# Designing an antibody against a DUF2690 domain protein

## The target and its site

Our target was a DUF2690 domain-containing protein from Streptomyces sp. NWU339; the name marks a domain of unknown function. The binder was an antibody Fv, with a heavy chain (HC) and a light chain (LC). Nothing here was measured: the structures and the effects on binding are all computational predictions.

Target sequence: MPTAHCRDESCFGIDPKYAICKEDAATYCTGTAHSVLVELRFSSTCQAAWAEMSGTSQGDVVRVTNNAGRSRPYTQQWGRDAHTTMVEARNPDAAACARTPRGEVCATKPATTSTAPTPGLGQPVPAERARCPRIRERCITAVQRRA

Starting design: VH: QVQLQQSDAELVKPGASVKISCKASGYTFTDDLMHWAKQKPEQGLEWIGYIDPEAGSAKYNEKFKGKATLTADKSSSTAYMQLNSLTSEDSAVYFCKRNQSDHWGQGTTLTVSS VL: DIQMTQSPASLSVSVGETVTITCRASENIDLGLAWYQQKQGKSPQLLVYAASFLADGVPSRFSGSGSGTQYSLKINSLQSEDFGSYYCQHLYSLPYTFGGGTRLEIK

This is the structural model for those sequences.
Amino acid sequence: MPTAHCRDESCFGIDPKYAICKEDAATYCTGTAHSVLVELRFSSTCQAAWAEMSGTSQGDVVRVTNNAGRSRPYTQQWGRDAHTTMVEARNPDAAACARTPRGEVCATKPATTSTAPTPGLGQPVPAERARCPRIRERCITAVQRRA
Amino acid sequence: QVQLQQSDAELVKPGASVKISCKASGYTFTDDLMHWAKQKPEQGLEWIGYIDPEAGSAKYNEKFKGKATLTADKSSSTAYMQLNSLTSEDSAVYFCKRNQSDHWGQGTTLTVSS
Amino acid sequence: DIQMTQSPASLSVSVGETVTITCRASENIDLGLAWYQQKQGKSPQLLVYAASFLADGVPSRFSGSGSGTQYSLKINSLQSEDFGSYYCQHLYSLPYTFGGGTRLEIK
């Protein structure tokens, strides 16, 4: 797996697919609506988060925004899913949302901890430690005004 | 395909300012950061910083704070770098580069001469 | 800031030879290193990312290696189109510093 190390601010804008961050990442928050799934992914190694969406189409936009208002959007180009590049984040105080013609879907529900680990696999991060905010109004307003 | 088209070479006097443009096509301009780099003849490359075109915010190498100002215009899919208080040390080729891929502009040569 | 010391500064070699260029980082950069090739009058082009992975379309005679603070780019069986300048850059932390470059000249 090709990886580059980054940490915190140096992860901003980096594709997690090409970073070590994806190897220890877990889904901290989820949201579903209109047959769309949105996930907030977080790597404690990199102190970085990103958003993934699925059940989506070309032109749909997924976004991750951290608690400092820094944001990475991505417009799906093909297929049925997409993900953003990363933002720096801690205890993933970040928001993940998808915008589609059918509406906005945000990952507002903490991921459920598995009741039993699969042998040979690591444990997921407990969901009760995650914060799963919707994108704050101030951050949303700034994005809308600039778009 | 992705293309980054930079503005033409500039010949300017010391003390002036210049604004170099980088017009992007072939991708969603606001989805990616745009980096800038400086290359002097017989010297290596220097990273200047990046602009986030969606937010309009920039991050700078400390060496270039005060010298360079990075901006972006969403409606024209164009990133800009303004260089102020020009001296002969600013004579160089300047490149823009898309963050997530190996797409570079063709370079803009700046010559600062009295 | 992390400094990148690249060597040699220049090298004159014949087609068919093997070349090794090195970069030393002033601090651990944990494989956060890219290599670029720049032909005269052109923009840089990515050769290697994450220290050892070839960018799309790069010939297999190029290889990158290293860890920690020490990294190398190797060119086996040098071809005439390989002349030009080579730069390393770390991406581990801001600012993203480049090495001083290596000019590769073909005899």

Residues are numbered sequentially along each chain as shown. The target's site had two faces. One was a strand rich in positive charge, with R63 close by and R70, S71, R72, P73, Y74 and T75 along it. The other was a set of loops and a short helix, with T3, A4, H5, E9, F12, Y18, I20 and E23. In the starting model, HC lay mostly over the arginines and LC mostly over the loops around H5.

## HC CDR-H1 and the arginine strand

We opened with a variant carrying four substitutions: HC D31T, HC L33F, HC D52E and LC Y49N. HC D31 bonded to R72 through its backbone and to T75 through its side chain, and packed against Y74. HC L33 packed on F12, G13 and R72, HC D52 formed a salt bridge with R72, and LC Y49 packed on Y18. Predicted affinity was far lower, so the starting design remained the working design. The model gave no reliable placement, leaving no new contacts to read. One likely factor was the loss of D31's negative charge beside so many arginines.

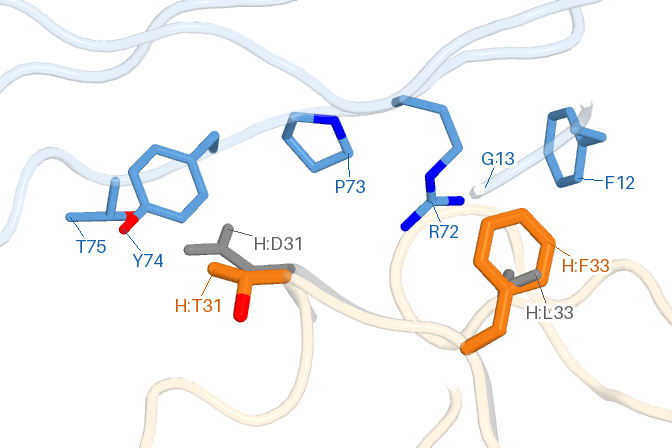
HC D31T and L33F (orange, old side chains gray) laid onto the earlier design's pose, near target residues F12, G13, R72 and Y74 (blue). In every panel, a dashed line is a polar contact in that particular model; the discussion ignores those that don't recur across predictions.

The next variant joined HC K59Y + LC L31H + LC G32T. HC K59 held a salt bridge with the target's E9, while LC L31 only grazed T3 and A4, and LC G32 only grazed H5. The result was again a far lower predicted affinity, and the working design stood. No trustworthy pose came back. Tyrosine carries no positive charge to pair with E9, which may have contributed.

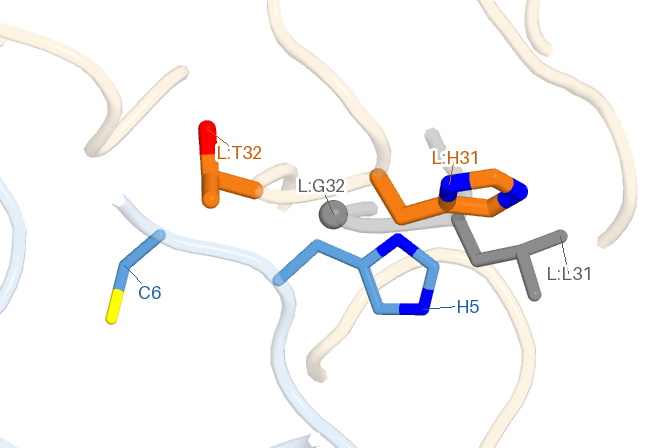
LC L31H and G32T, near target residues H5 and C6.

Then came HC D31S + LC F53Y + LC Y92N. Besides D31's contacts, this touched LC F53, which packed on M1 and P2, and LC Y92, which packed on H5 and bonded to S10 through its backbone. Far lower predicted affinity followed, and nothing was carried forward. Without a dependable pose we can only infer: asparagine has no aromatic ring to lay against H5, and serine, like threonine, drops the charge at D31.

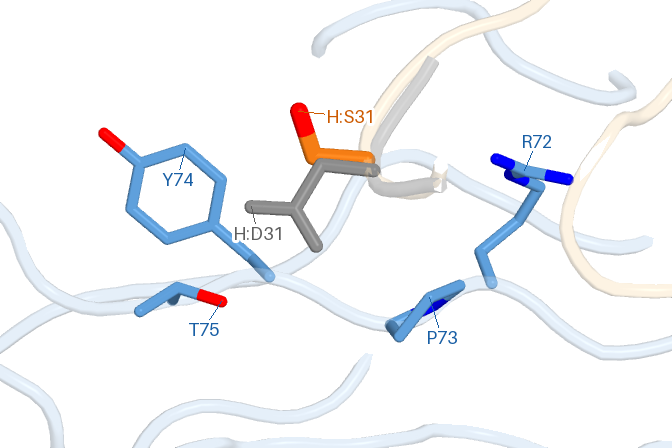
HC D31S laid onto the earlier design's pose, near target residues R72, P73, Y74 and T75.

## HC CDR-H2 and the LC edge

We turned to HC A55D + LC F53N. A55 had no steady contact with the target; F53 still packed on M1 and P2. Predicted affinity was lower, though not drastically, and the working design was kept. Here the model did settle. D55 still found no steady partner, and N53 just brushed P2 and T3. Elsewhere, D31's backbone bond to R72 and LC Y96's bond to S10 were gone, and HC K59 sat near R70, positive beside positive. Losing the phenylalanine's greasy surface probably hurt.

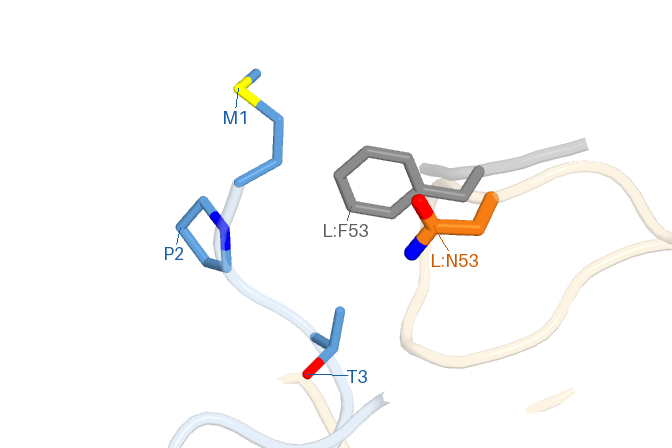
LC F53N, near target residues M1, P2 and T3.

The following variant combined HC Y50K, HC A55D, LC Y49F and LC Y92F. HC Y50 packed on F12 and hydrogen-bonded to R70; Y49 and Y92 contacted Y18 and H5 as before. This one fell far below the working design in predicted affinity and was dropped. The pose was not reliable. Lysine near R70 would set like charges together, a plausible cost. The two changes to phenylalanine kept their rings, and the contacts do not show what they did.

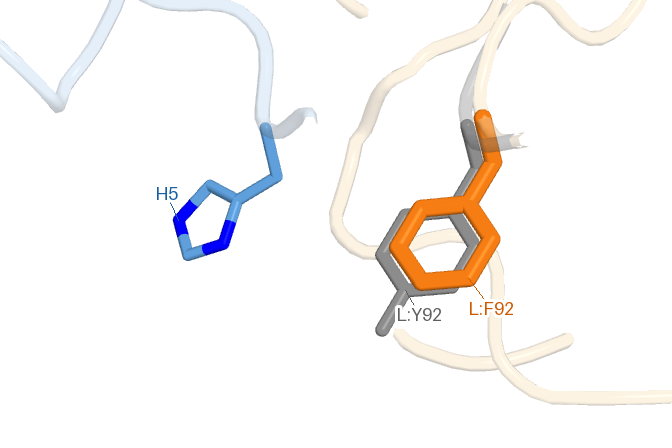
LC Y92F laid onto the earlier design's pose, near target residue H5.

What happens when charge is reversed at HC E54, which held a salt bridge with R63 and packed on P73? The variant was HC E54K + LC Y49F + LC S93L, with S93 making only slight contact with S10. Its predicted affinity was far lower, and the working design did not change. The model could not fix the complex, but lysine facing R63 would be expected to repel it.

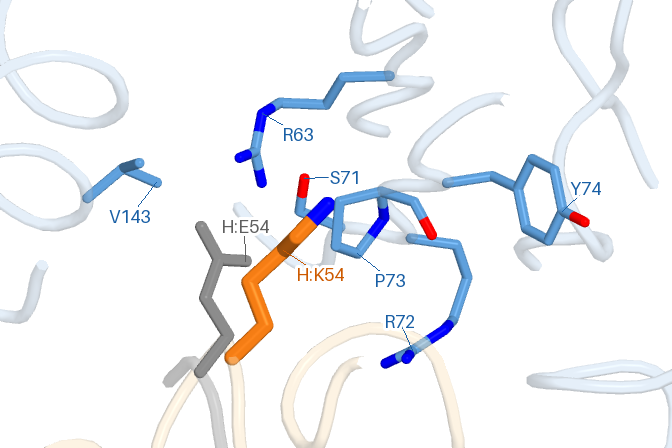
HC E54K laid onto the earlier design's pose, near target residues R63, S71, R72 and P73.

HC T30R + LC Y49N came next. T30 lightly touched R72 and P73, and Y49 packed on Y18. Predicted affinity was lower, and neither substitution was kept. R30 ended near R63 and K59 near R70, two pairings of like charge. N49 only skimmed T3, and HC Y50 lost both F12 and R70, although LC L31 gained packing on H5. Added positive charge beside the arginines is the likeliest culprit.

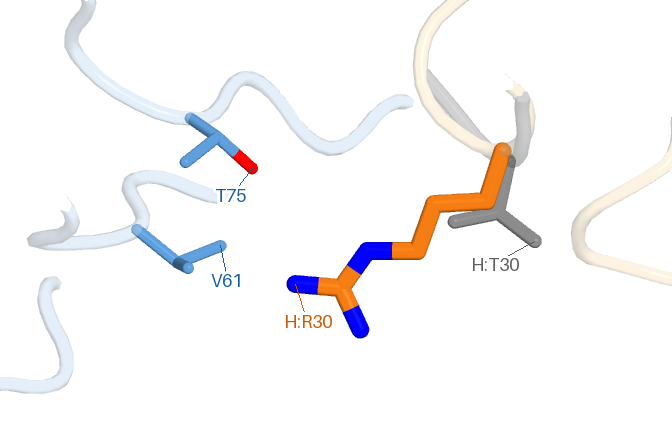
HC T30R, near target residues V61 and T75.

## CDR-H1 again, with LC partners

HC D31Y + LC S93V put a large aromatic side chain where D31 had bonded to T75, and a greasy one where S93 had little contact. The outcome was a far lower predicted affinity, so the working design held. No pose could be trusted. Tyrosine is bulkier than aspartate and uncharged, so it may have suited this tight set of contacts poorly.

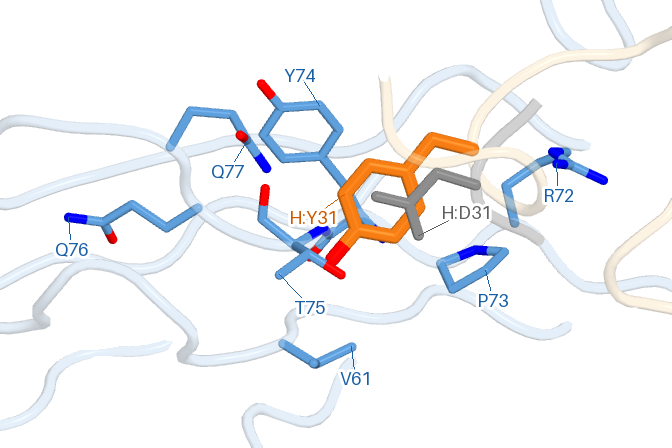
HC D31Y laid onto the earlier design's pose, near target residues R72, P73, Y74 and T75.

In HC T30Y + HC E54S + LC F53M, the old residues were the T30 that grazed R72 and P73, the E54 bridged to R63, and the F53 resting on M1 and P2. Predicted affinity was far lower; the variant was set aside. The placement was again unreliable. Serine is both uncharged and much shorter than glutamate, so it probably could not replace the reach to R63.

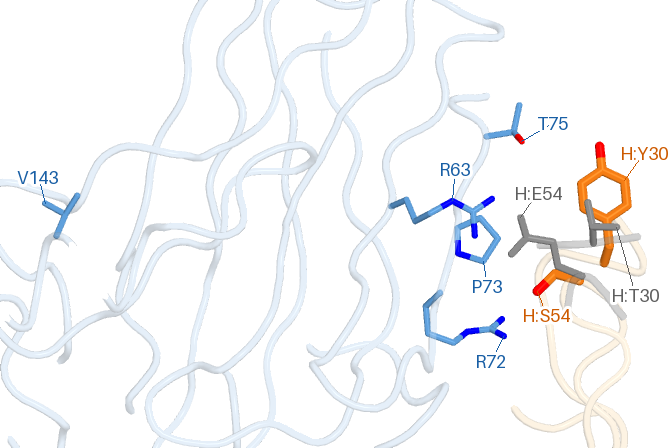
HC T30Y and E54S, near target residues R63, R72, P73 and T75.

Next we looked at HC D32E + HC Y50L + LC D30Y + LC Y49L. HC D32 barely met R72, while LC D30 packed on H5 and hydrogen-bonded to it; Y50 and Y49 had their earlier roles. Again predicted affinity was far lower, and the working design stayed. There was no firm pose to inspect. Leucine at Y50 can neither stack as a ring nor hydrogen-bond to R70, a probable loss.

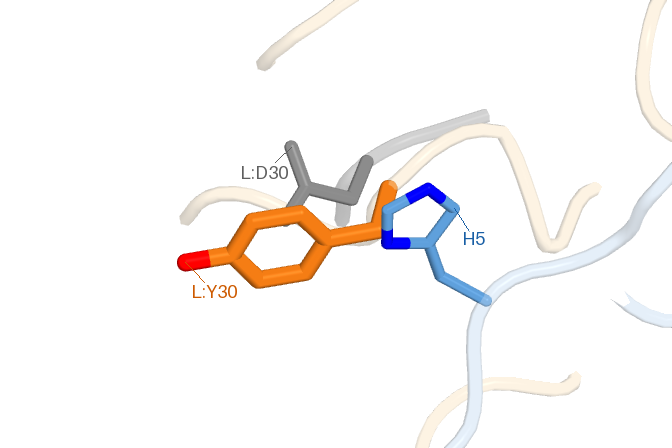
LC D30Y laid onto the earlier design's pose, near target residue H5.

LC D30Y returned in HC D31Y + HC D32N + LC D30Y. The old contacts were D31's bonds to R72 and T75, D32's faint touch on R72, and D30's pairing with H5. This variant, too, had far lower predicted affinity and left the working design as it was. The pose was not dependable. Two acids had been removed beside the arginines, which may have mattered.

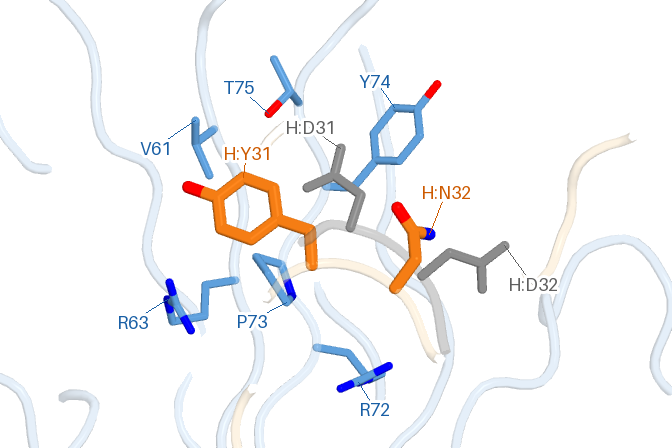
HC D31Y and D32N, near target residues R63, R72, Y74 and T75.

## The LC loops around H5 and E23

LC D30Y appeared once more, now with HC D32G + HC S57E. D32 had its slight contact with R72, S57 had no steady one, and D30 bonded to H5. Predicted affinity was higher, and all three substitutions entered the working design. G32 still just touched R72, E57 came near R70, and Y30 formed a backbone-to-backbone bond with A4. LC L91 gained packing on H5 and a backbone bond to S10, while packing by LC A50, F53 and Y92 was lost. An acid near R70 may have helped, but the three effects cannot be separated.

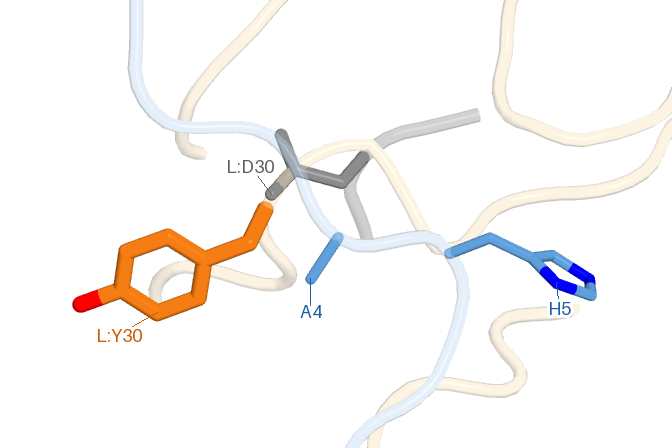
LC D30Y, near target residues A4 and H5.

On that design we tried HC E54Q + LC L31K + LC F53K + LC L91H. E54 still bridged R63, L31 packed on T3, F53 now had no steady contact, and L91 touched H5 and S10. Predicted affinity was higher again, and the four were carried forward. Q54 hydrogen-bonded to R63 and S71 and still packed on P73. K53 formed a salt bridge with E23, a natural match of opposite charges and a likely contributor. K31 spread lightly over T3, A4, H5 and I20, and H91 kept the S10 bond. The backbone bonds to A4 were lost.

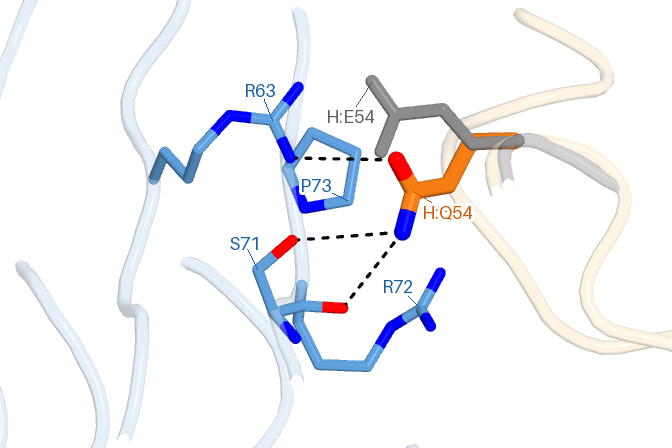
HC E54Q, near target residues R63, S71, R72 and P73.

HC Q100I + LC G32S followed. Q100 grazed D15, Y18 and T85; G32 grazed A4 and H5. Predicted affinity was higher, and both substitutions joined the working design. I100 touched I14 only lightly and S32 had no steady contact, so the gain is hard to credit to either directly. Instead the whole pose shifted: LC E27 formed a salt bridge with R7, Y30 packed on T3, and L46 packed on Y18. HC lost Y50's packing on F12 and N99's bond to G13. The new opposite-charge pair with R7 may have outweighed those losses.

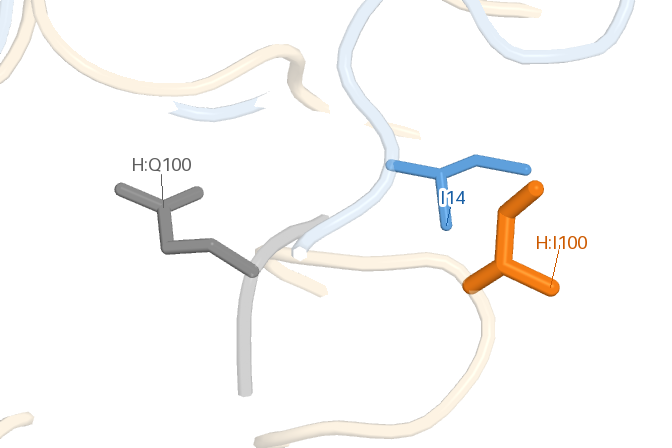
HC Q100I, with the old binder laid onto the new pose, near target residue I14.

We then tested HC Y50N + HC Q54Y + LC E27D + LC K31S. By now Y50 only brushed F12 and R70; Q54 bonded to R63 and S71, E27 bridged R7, and K31 packed on I20. Predicted affinity was far lower, and the working design was unchanged. Y54 kept its packing on S71 and P73 but not the bond to R63. D27 had no steady contact, and K53 lost E23. HC E57 did gain a salt bridge with R70, and S32 a bond to H5. The shorter acid at position 27 probably fell short of R7.

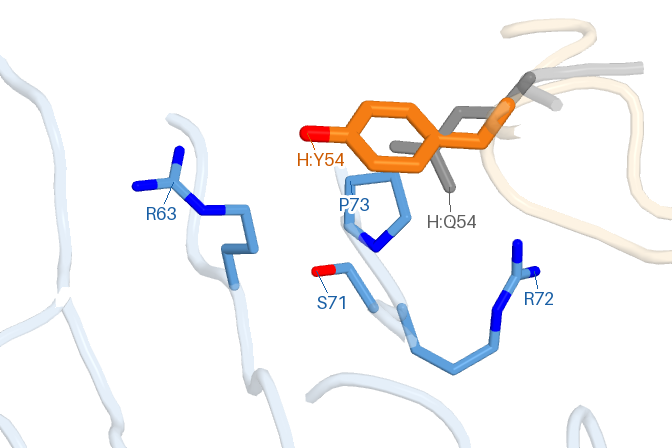
HC Q54Y, near target residues R63, S71, R72 and P73.

## The design that led

The best design overall was the one that brought in HC Q100I + LC G32S on top of the earlier gains. Its predicted affinity was far higher than the starting design's, and its modelled interface was confident.

Best design: VH: QVQLQQSDAELVKPGASVKISCKASGYTFTDGLMHWAKQKPEQGLEWIGYIDPQAGEAKYNEKFKGKATLTADKSSSTAYMQLNSLTSEDSAVYFCKRNISDHWGQGTTLTVSS VL: DIQMTQSPASLSVSVGETVTITCRASENIYKSLAWYQQKQGKSPQLLVYAASKLADGVPSRFSGSGSGTQYSLKINSLQSEDFGSYYCQHHYSLPYTFGGGTRLEIK

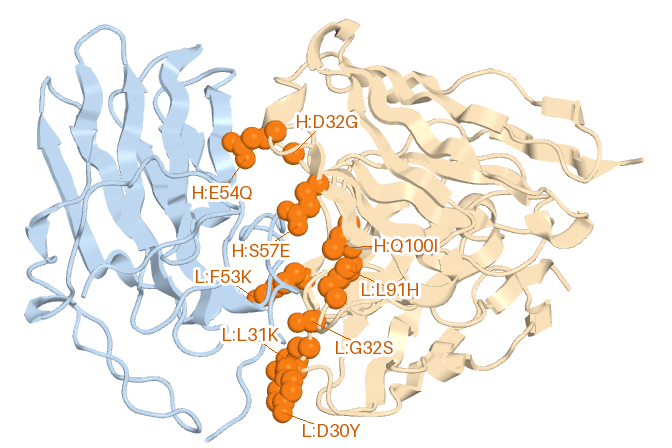
The whole final complex, target pale blue and binder pale orange, with side chains that differ from the start as orange spheres.

## What this target wants from a binder

On the arginine strand, the predictions favor keeping HC D31 and D52 acidic. Threonine, serine and tyrosine at D31 all came in poorly ranked variants, though never alone. HC L33 supplies greasy packing on F12 and G13, and HC K59 pairs with E9. HC position 54 seems to want a side chain long and polar enough to reach R63: glutamate and glutamine served, while lysine, serine and tyrosine appeared only in variants that lost ground.

On the loop face, the model favors LC E27 opposite R7, K53 opposite E23, and aromatic Y92 against H5. LC Y49 and L46 cover Y18, and each replacement of Y49 came in a variant that ranked lower. LC Y30 fared well in some company and badly in other, so its value depends on its partners.

What to avoid follows from the charges. The predictions disfavor extra positive charge near R63 and R70, yet lysine looks useful beside E23. Most substitutions arrived together, so these are leanings to test one at a time, not settled rules.